# Fitting a nanobody to orotate phosphoribosyltransferase

A glutamate sits on a helix of orotate phosphoribosyltransferase from Methanosarcina acetivorans, and all three binding loops (CDRs) of a 124-residue nanobody gather around it. The designs below are variants of that nanobody. Every structure and binding outcome here is a computer prediction, not a measurement.

Target: MSQSKPDTGNEIETQKQELIAALKACGAVRYGDFTLSSGKKSKYYIDIKKASTDPKTLKIIARQAALRVKEMGVGTVAGVELGGVPLATAVSLETGLPLLIVRKSVKEYGTKSRFVGDLRPEDRLVMLEDVTTSGGSVRDAIKVVRETGACVKYVITVVDREEGAKEKLKEADAELVPLVTASDLLK

Starting binder: QVQLVESGGGMVQPGGSLRLSCAASGFTVNKASMSWVRRAPGKGPEWVSTIYPYSNYKSYADSVKGRFTISRDNAKNTLYLQMNSLKPEDTALYYCTAKIYYGRGLPLESSTYWGQGTQVTVSS

Here is the predicted structure of the unmutated complex.
């Protein structure tokens, strides 16, 4: 029986396996033969809202995302309505950083701002997402934030499906930081 | 008192180049989201490019990516659009716009200002 020595690199893989196990346990990730709402076929089904509404799993997500946030030099945690909001809220609590909510659209009644929270020029933010596919939605949110003069360099996603988001964000001068990828889920 | 005055339009052959300028007054261009928007004959407005406040972030419409370059000169308070490899479909009235955010969050309000436009015509 051989056993490799633990090292610092294995801590990252250990965190990833902890998160995958939690996602499976709460039903956020399932394996099988699925037809997604887009019409695409898949060997797995992802619904991160099951994780973000489960306090045990949400805490794991928030702790792992917060470790990444520590290295980013940001002062604000942002989430896009709706899937990003619980995530950004939990990470805000975990890091002690202010929360910004980015709405998808301005309502015709009530508040007309795209933002809930305090946002100033040159504020540095990280964006939280539950799942990234093509990256179009988060790229659009980044543009809206940048219009205010704020800086957005990083997007943390719980799951990246590896369907183009990494490349799209890089083209927009941003970096995708997935906690788990589709490749990870298929190993 | 916010004013935006475009210049540099004109007639040019396909494959040629033009540089558009937008002189701004009443605000500092570095503090605004500055954009170029064009309106081709018989069409609605089409966003071309944005340069973002307090940063070097830029974005471009797919139709102009690689051919057009947006820039600003903070000392002259002027926005530029360098247009290379021009095509007949680039023919349009080109507007400079500024979107300025005011106040603190909740709500973070904005105002959008437009110039008069400068005509670019690309033809043989």
């Amino acid at each position: 029986m051989s056993q490799s020595k633990p090292d610092t690199g294995n801590e990252i893989e250990t965190q990833k396996q902890e998160l995958i196990a939690a996602l499976k346990a709460c039903g956020a990730v399932r394996y099988g033969d699925f037809t997604l709402s887009s019409g695409k076929k898949s060997k797995y089904y992802i619904d991160i809202k099951k994780a973000s509404t489960d306090p045990k799993t949400l805490k794991i997500i928030a702790r792992q995302a917060a470790l990444r946030v520590k290295e980013m030099g940001v002062g604000t945690v942002a989430g896009v309505e709706l899937g990003g909001v619980p995530l950004a809220t939990a990470v805000s609590l975990e890091t002690g950083l202010p929360l910004l909510i980015v709405r998808k659209s301005v309502k015709e009644y009530g508040t007309k701002s795209r933002f809930v929270g305090d946002l100033r020029p040159e504020d540095r933010l990280v964006m939280l997402e539950d799942v990234t596919t093509s990256g179009g939605s988060v790229r659009d949110a980044i543009k809206v934030v940048r219009e205010t003069g704020a800086c957005v360099k990083y997007v943390i996603t719980v799951v990246d499906r590896e369907e183009g988001a990494k490349e799209k964000l890089k083209e927009a001068d941003a970096e995708l930081v997935p906690l788990v990828t589709a490749s990870d889920l298929l190993k | 008192q916010v004013q935006l005055v475009e210049s540099g339009g004109g007639m040019v052959q396909p494959g040629g180049s033009l540089r558009l300028s937008c002189a701004a007054s009443g605000f500092t261009v570095n503090k605004a989201s500055m954009s170029w928007v064009r309106r081709a004959p018989g069409k609605g407005p089409e966003w071309v490019s944005t340069i973002y406040p307090y940063s070097n972030y830029k974005s471009y419409a797919d139709s102009v990516k690689g051919r057009f370059t947006i820039s600003r000169d903070n000392a002259k308070n002027t926005l530029y659009l360098q247009m290379n490899s021009l095509k007949p479909e680039d023919t349009a009235l080109y507007y400079c716009t500024a979107k300025i955010y005011y106040g603190r969050g909740l709500p973070l309000e904005s105002s959008t200002y437009w110039g008069q436009g400068t005509q670019v015509t690309v033809s043989s």

Numbering is sequential along each chain, not by an antibody scheme. The target's glutamate is Glu147. It meets the binder's Ser33 in CDR1, Tyr52 and Pro53 in CDR2, and Lys99 and Tyr101 in CDR3. All mutations are in the binder, and each design is built on and compared with the best design so far, initially the starting binder.

## 1. Positions 52 and 54

With tryptophan in place of Tyr52 and phenylalanine in place of Tyr54, binding would probably be severely compromised. In CDR2, Tyr52 lies against the target's Lys143, Arg146 and Glu147, and Tyr54 against its Pro121 and Glu122. The variant cannot be placed reliably, and either the larger ring or the missing hydroxyls could be responsible.

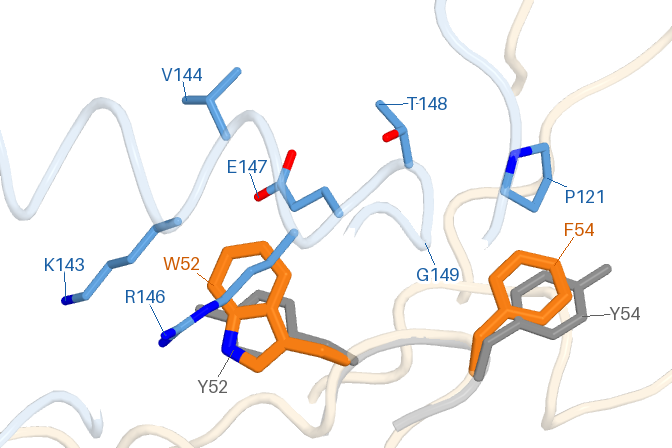
Trp52 and Phe54 overlaid on the earlier pose near target Pro121, Arg146 and Glu147, with old side chains gray, new ones orange and target residues blue. Each close-up shows one of several predicted models, with close polar atoms joined by dashes; only those that persist from model to model count as bonds in the text.

## 2. Position 33

For asparagine in place of Ser33, the predicted effect on binding is strongly unfavorable. The small serine tucks against target Glu147, and with asparagine no convincing complex emerges. The space may be closely matched to serine's size.

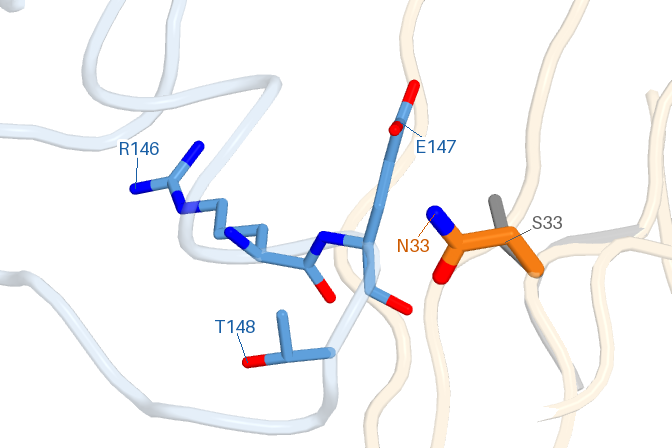
Asn33 overlaid on the earlier pose beside target Arg146, Glu147 and Thr148.

## 3. Position 105

Assuming the binder acquires serine in place of Gly105, the complex is expected to be much less stable. This CDR3 glycine only grazes target Asp118 and Leu119, and the variant's placement is uncertain. Such light contact explains little, but the loop may need a backbone shape that glycine adopts easily.

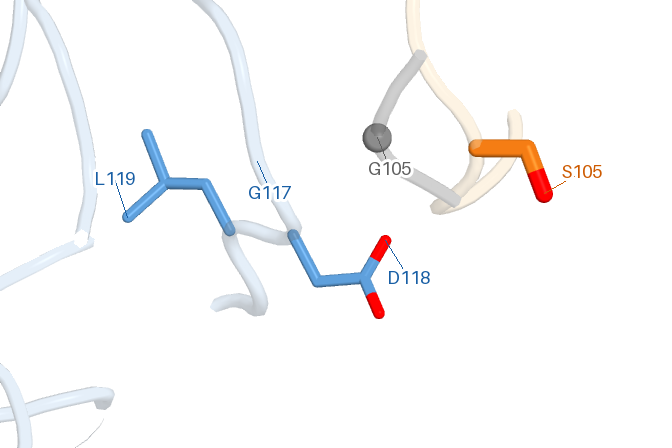
Serine in place of Gly105, near target Gly117, Asp118 and Leu119.

## 4. Position 103

With tyrosine in place of Gly103, predicted binding improves greatly. The glycine has no lasting contact, whereas tyrosine rests on target Arg120 and Pro121 and hydrogen-bonds to the backbone of target Thr148. A ring tipped with a hydroxyl seems well suited to bridging the target's loop and helix.

Elsewhere, the binder's Tyr101 reaches target Phe115, and the backbone of its Leu108 hydrogen-bonds to target Ser113. Hydrogen bonds from binder Tyr57 to the target's Val152 backbone and from Tyr101 to target Glu147 disappear. This becomes the best design so far, and Tyr103 is carried forward.

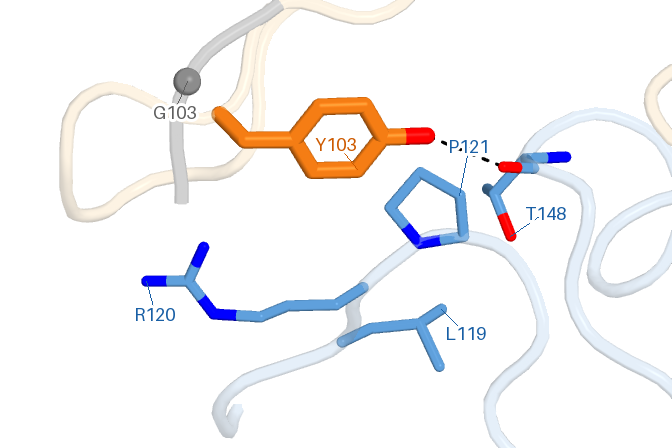
Tyrosine in place of Gly103, with target Arg120, Pro121 and Thr148.

## 5. Positions 53 and 106

Asparagine in place of both Pro53 and Leu106 gets a strongly unfavorable binding prediction. Pro53 sits against target Glu147 and Gly149, while Leu106 in CDR3 just brushes target Gly117. No dependable pose results. Losing proline's rigidity could loosen CDR2, though the mutations cannot be judged separately.

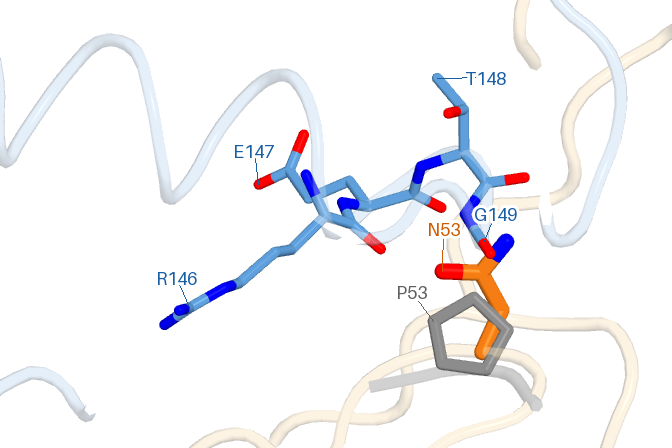
Asn53 overlaid on the earlier pose near target Glu147 and Gly149.

## 6. Positions 54 and 103

Given arginine in place of both Tyr54 and Tyr103, the complex is expected to be far less stable. Between them, the tyrosines cover the target's loop from Arg120 to Glu122. The variant has no clear placement, perhaps because flexible, charged side chains are poor substitutes for rings here.

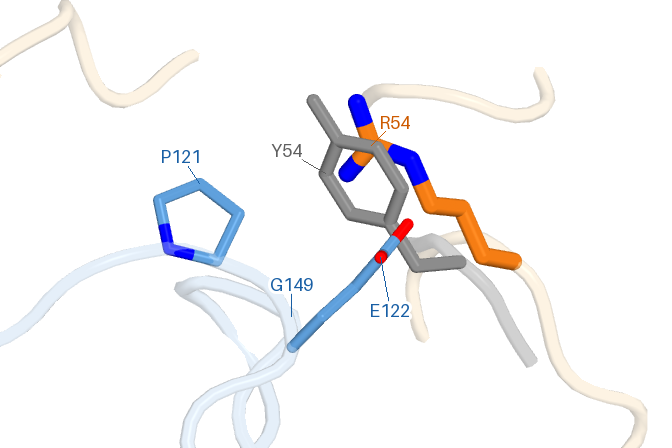
Arginine in place of Tyr54, with target Pro121, Glu122 and Gly149.

## 7. Positions 53 and 99

If tyrosine stood in place of both Pro53 and Lys99, modelled binding would suffer badly. Lys99's salt bridge to target Glu147 is lost, as is Pro53's packing there. The binder lands elsewhere, with Tyr53 on target Ile60 and Tyr99 against target Glu11, Thr14 and Gln15, hydrogen-bonding to the last. Added bulk or lost charge may drive it from the original site.

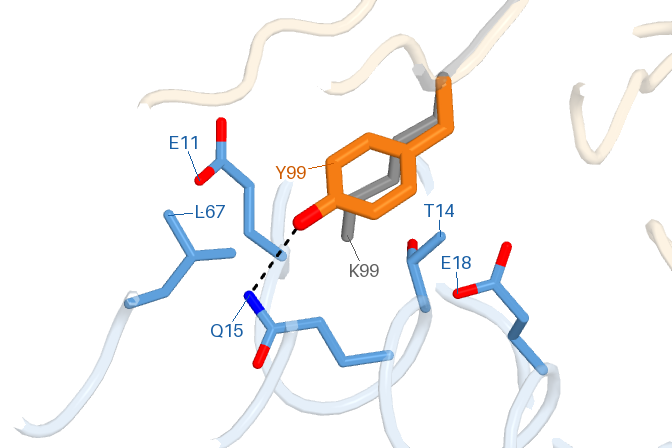
Tyrosine in place of Lys99, with the old binder overlaid on the new pose near target Glu11, Thr14 and Gln15.

## 8. Positions 52 and 101

The computed verdict on glycine in place of Tyr52 and phenylalanine in place of Tyr101 is strongly unfavorable. Glycine removes the ring lying on target Arg146 and Glu147. Phenylalanine strips the hydroxyl from the ring meeting target Phe115, Glu147 and Thr148. The variant has no trustworthy pose, and either loss could matter.

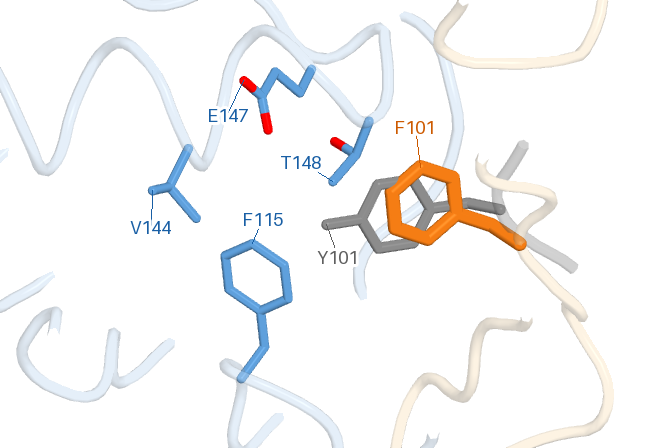
Phenylalanine in place of Tyr101, with target Phe115, Glu147 and Thr148.

## 9. Positions 101 and 108

Assuming leucine in place of Tyr101 and histidine in place of Leu108, the complex is predicted to be less stable. Leu101 keeps target Thr148 but loses the target's Phe115 and Glu147. Leu108 nestles against target Phe115 and Leu119, with a backbone hydrogen bond to target Ser113, while the more polar histidine only skims them.

Binder Tyr57 regains its bond to target Val152, but Ser33 leaves target Glu147. Thinner hydrophobic packing is a plausible cause of the decline.

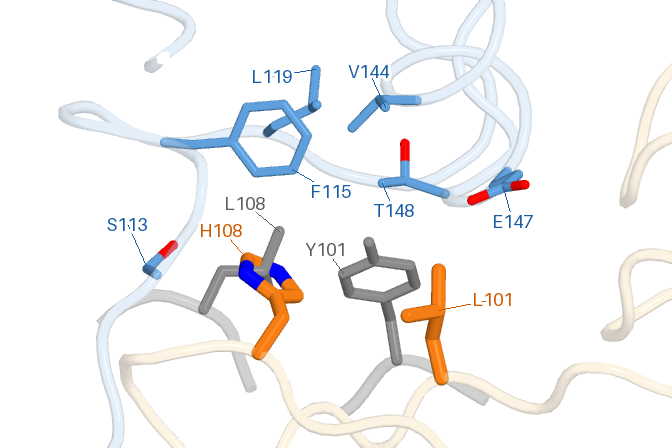
Leu101 and His108, with target Ser113, Phe115, Leu119 and Thr148.

## 10. Positions 30 and 107

With serine in place of Asn30 and isoleucine in place of Pro107, binding is expected to improve. Position 30 in CDR1 has no persistent contact before or after. Pro107 in CDR3 brushes target Thr111 and Ser113, and isoleucine brushes only the latter.

The larger changes are nearby. Tyr101 recovers its hydrogen bond to target Glu147, while Tyr103 leaves target Pro121 and moves its hydrogen bond from the target's Thr148 backbone to that of Leu119. Removing proline may let CDR3 resettle, although neither mutation is tested alone. Both join Tyr103 in the best design so far.

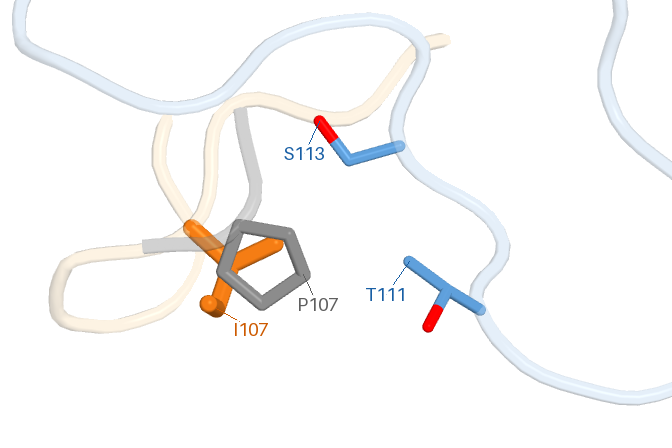
Isoleucine in place of Pro107, with target Thr111 and Ser113.

## 11. Positions 33 and 54

For methionine in place of Ser33 and histidine in place of Tyr54, the prediction is strongly unfavorable, with no reliable pose. Methionine may crowd target Glu147 where serine fits, and histidine may cover the target's Pro121, Glu122 and Gly149 less well than tyrosine.

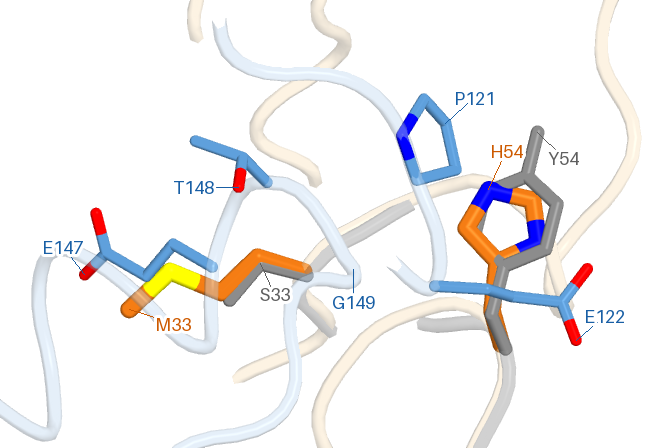
Met33 and His54 overlaid on the earlier pose near target Pro121, Glu122 and Glu147.

## 12. Positions 33 and 108

Should the binder acquire glycine in place of Ser33 and valine in place of Leu108, the modelled complex becomes much less stable. Gly33 loses contact with target Glu147. The shorter valine still reaches target Phe115, but gives up the packing on target Leu119 and the bond to target Ser113.

Tyr101 also leaves target Phe115, and Tyr103 loses its hydrogen bond. Trimming these side chains together appears to loosen their neighbors too.

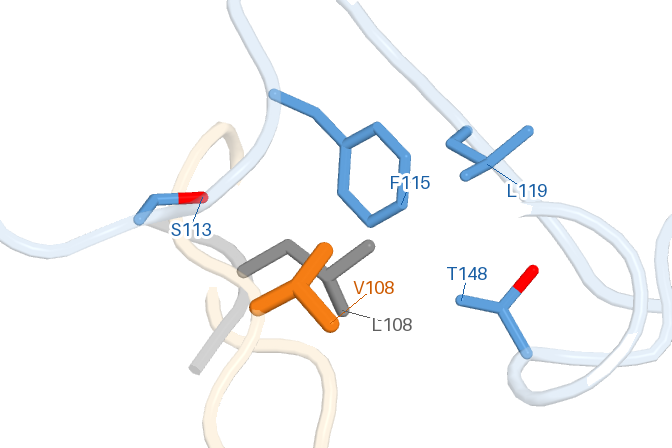
Valine in place of Leu108, with target Ser113, Phe115 and Leu119.

## 13. Positions 52 and 59

With glycine in place of Tyr52 and arginine in place of Ser59, predicted binding falls sharply, and the pose is unresolved. Tyr52's ring no longer covers target Lys143, Arg146 and Glu147. Ser59 in CDR2 lightly touches that lysine, so arginine might also add charge repulsion.

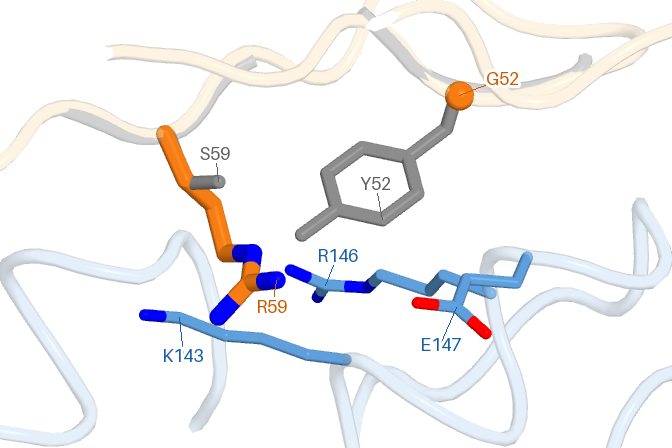
Gly52 and Arg59 overlaid on the earlier pose near target Lys143, Arg146 and Glu147.

## 14. Positions 54 and 103

Aspartate in place of Tyr54 with tryptophan in place of Tyr103 is computed to be highly unfavorable, and yields no credible pose. Tyr54's ring is gone from target Pro121, Glu122 and Gly149. Tryptophan could still lie on target Arg120, but lacks the hydroxyl that tyrosine offers the target's Leu119 backbone.

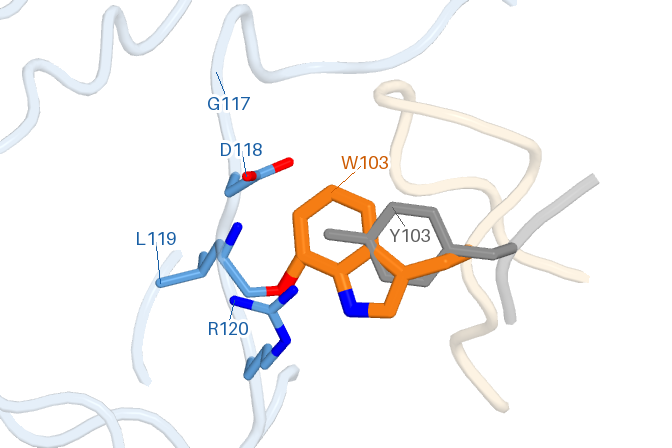
Tryptophan in place of Tyr103, with target Leu119 and Arg120.

## 15. Position 54

Given only aspartate in place of Tyr54, the complex is expected to be less stable. Packing on target Pro121, Glu122 and Gly149 gives way to a faint touch on target Cys151. Aspartate is probably too short, and the nearby glutamate may repel it. The drop is milder than in design 14, suggesting that Trp103 adds a cost there.

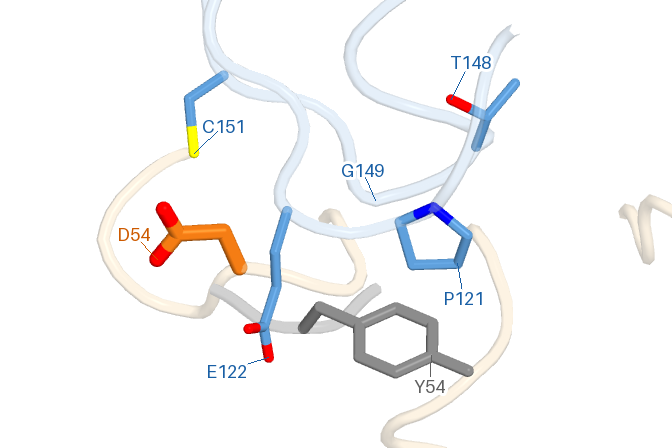
Aspartate in place of Tyr54, with target Pro121, Glu122 and Cys151.

## 16. Positions 52 and 57

If the binder had glutamine in place of Tyr52 and asparagine in place of Tyr57, predicted binding would be heavily compromised. Both CDR2 rings lean on target Arg146, and Tyr57 also meets target Asp173. The variant cannot be positioned with confidence, possibly because amides offer too little flat surface.

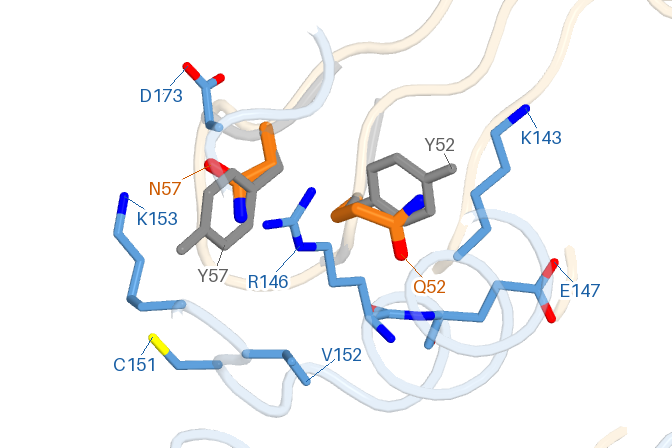
Gln52 and Asn57 overlaid on the earlier pose near target Arg146, Glu147 and Asp173.

## 17. Position 54

For arginine in place of Tyr54 alone, the predicted effect is strongly unfavorable. Arginine keeps contact with target Pro121 and Glu122 but loses target Gly149, and no salt bridge appears. The site seems to prefer tyrosine to either charge, though the contacts do not explain why arginine fares worse than aspartate.

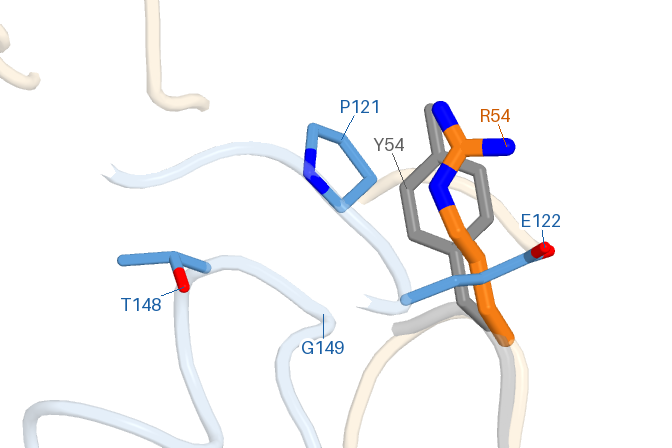
Arginine in place of Tyr54, with target Pro121, Glu122, Thr148 and Gly149.

## What this target wants

The best design overall is design 10, carrying Ser30, Tyr103 and Ile107. It is predicted to bind far better than the start, with moderate confidence in its interface.

Final binder: QVQLVESGGGMVQPGGSLRLSCAASGFTVSKASMSWVRRAPGKGPEWVSTIYPYSNYKSYADSVKGRFTISRDNAKNTLYLQMNSLKPEDTALYYCTAKIYYYRGLILESSTYWGQGTQVTVSS

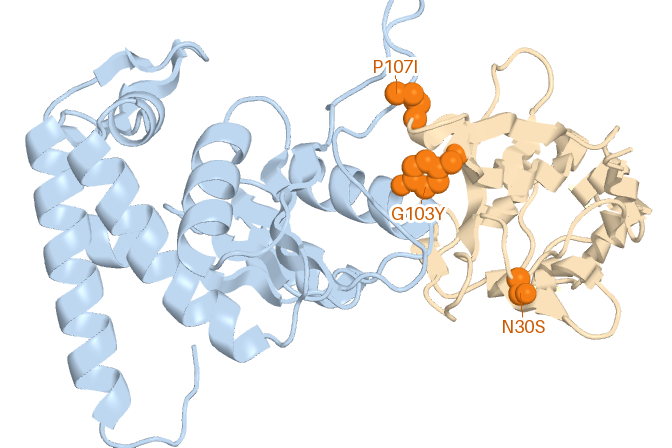
The final complex, with the target pale blue, the binder pale orange and side chains that differ from the start as orange spheres.

The predictions favor a binder that surrounds target Glu147 with a positive charge at 99, a hydrogen-bonding tyrosine at 101, and close packing from Ser33, Tyr52 and Pro53. Tyrosines at 54 and 103 cover the target's loop from Leu119 to Glu122. Farther out, binder Tyr57 leans on target Arg146, hydrophobic Leu108 meets target Phe115 and Leu119, and framework Lys65, never varied, pairs with target Glu171.

Single mutations give the clearest support to the binder's Ser33, Tyr54, Tyr103 and Gly105. The other preferences rest on contacts and paired mutations, with Ser30 and Ile107 favored as a pair. The predictions argue against resizing position 33, placing a charge at 54, adding a side chain at 105, or trading the interface tyrosines for smaller residues.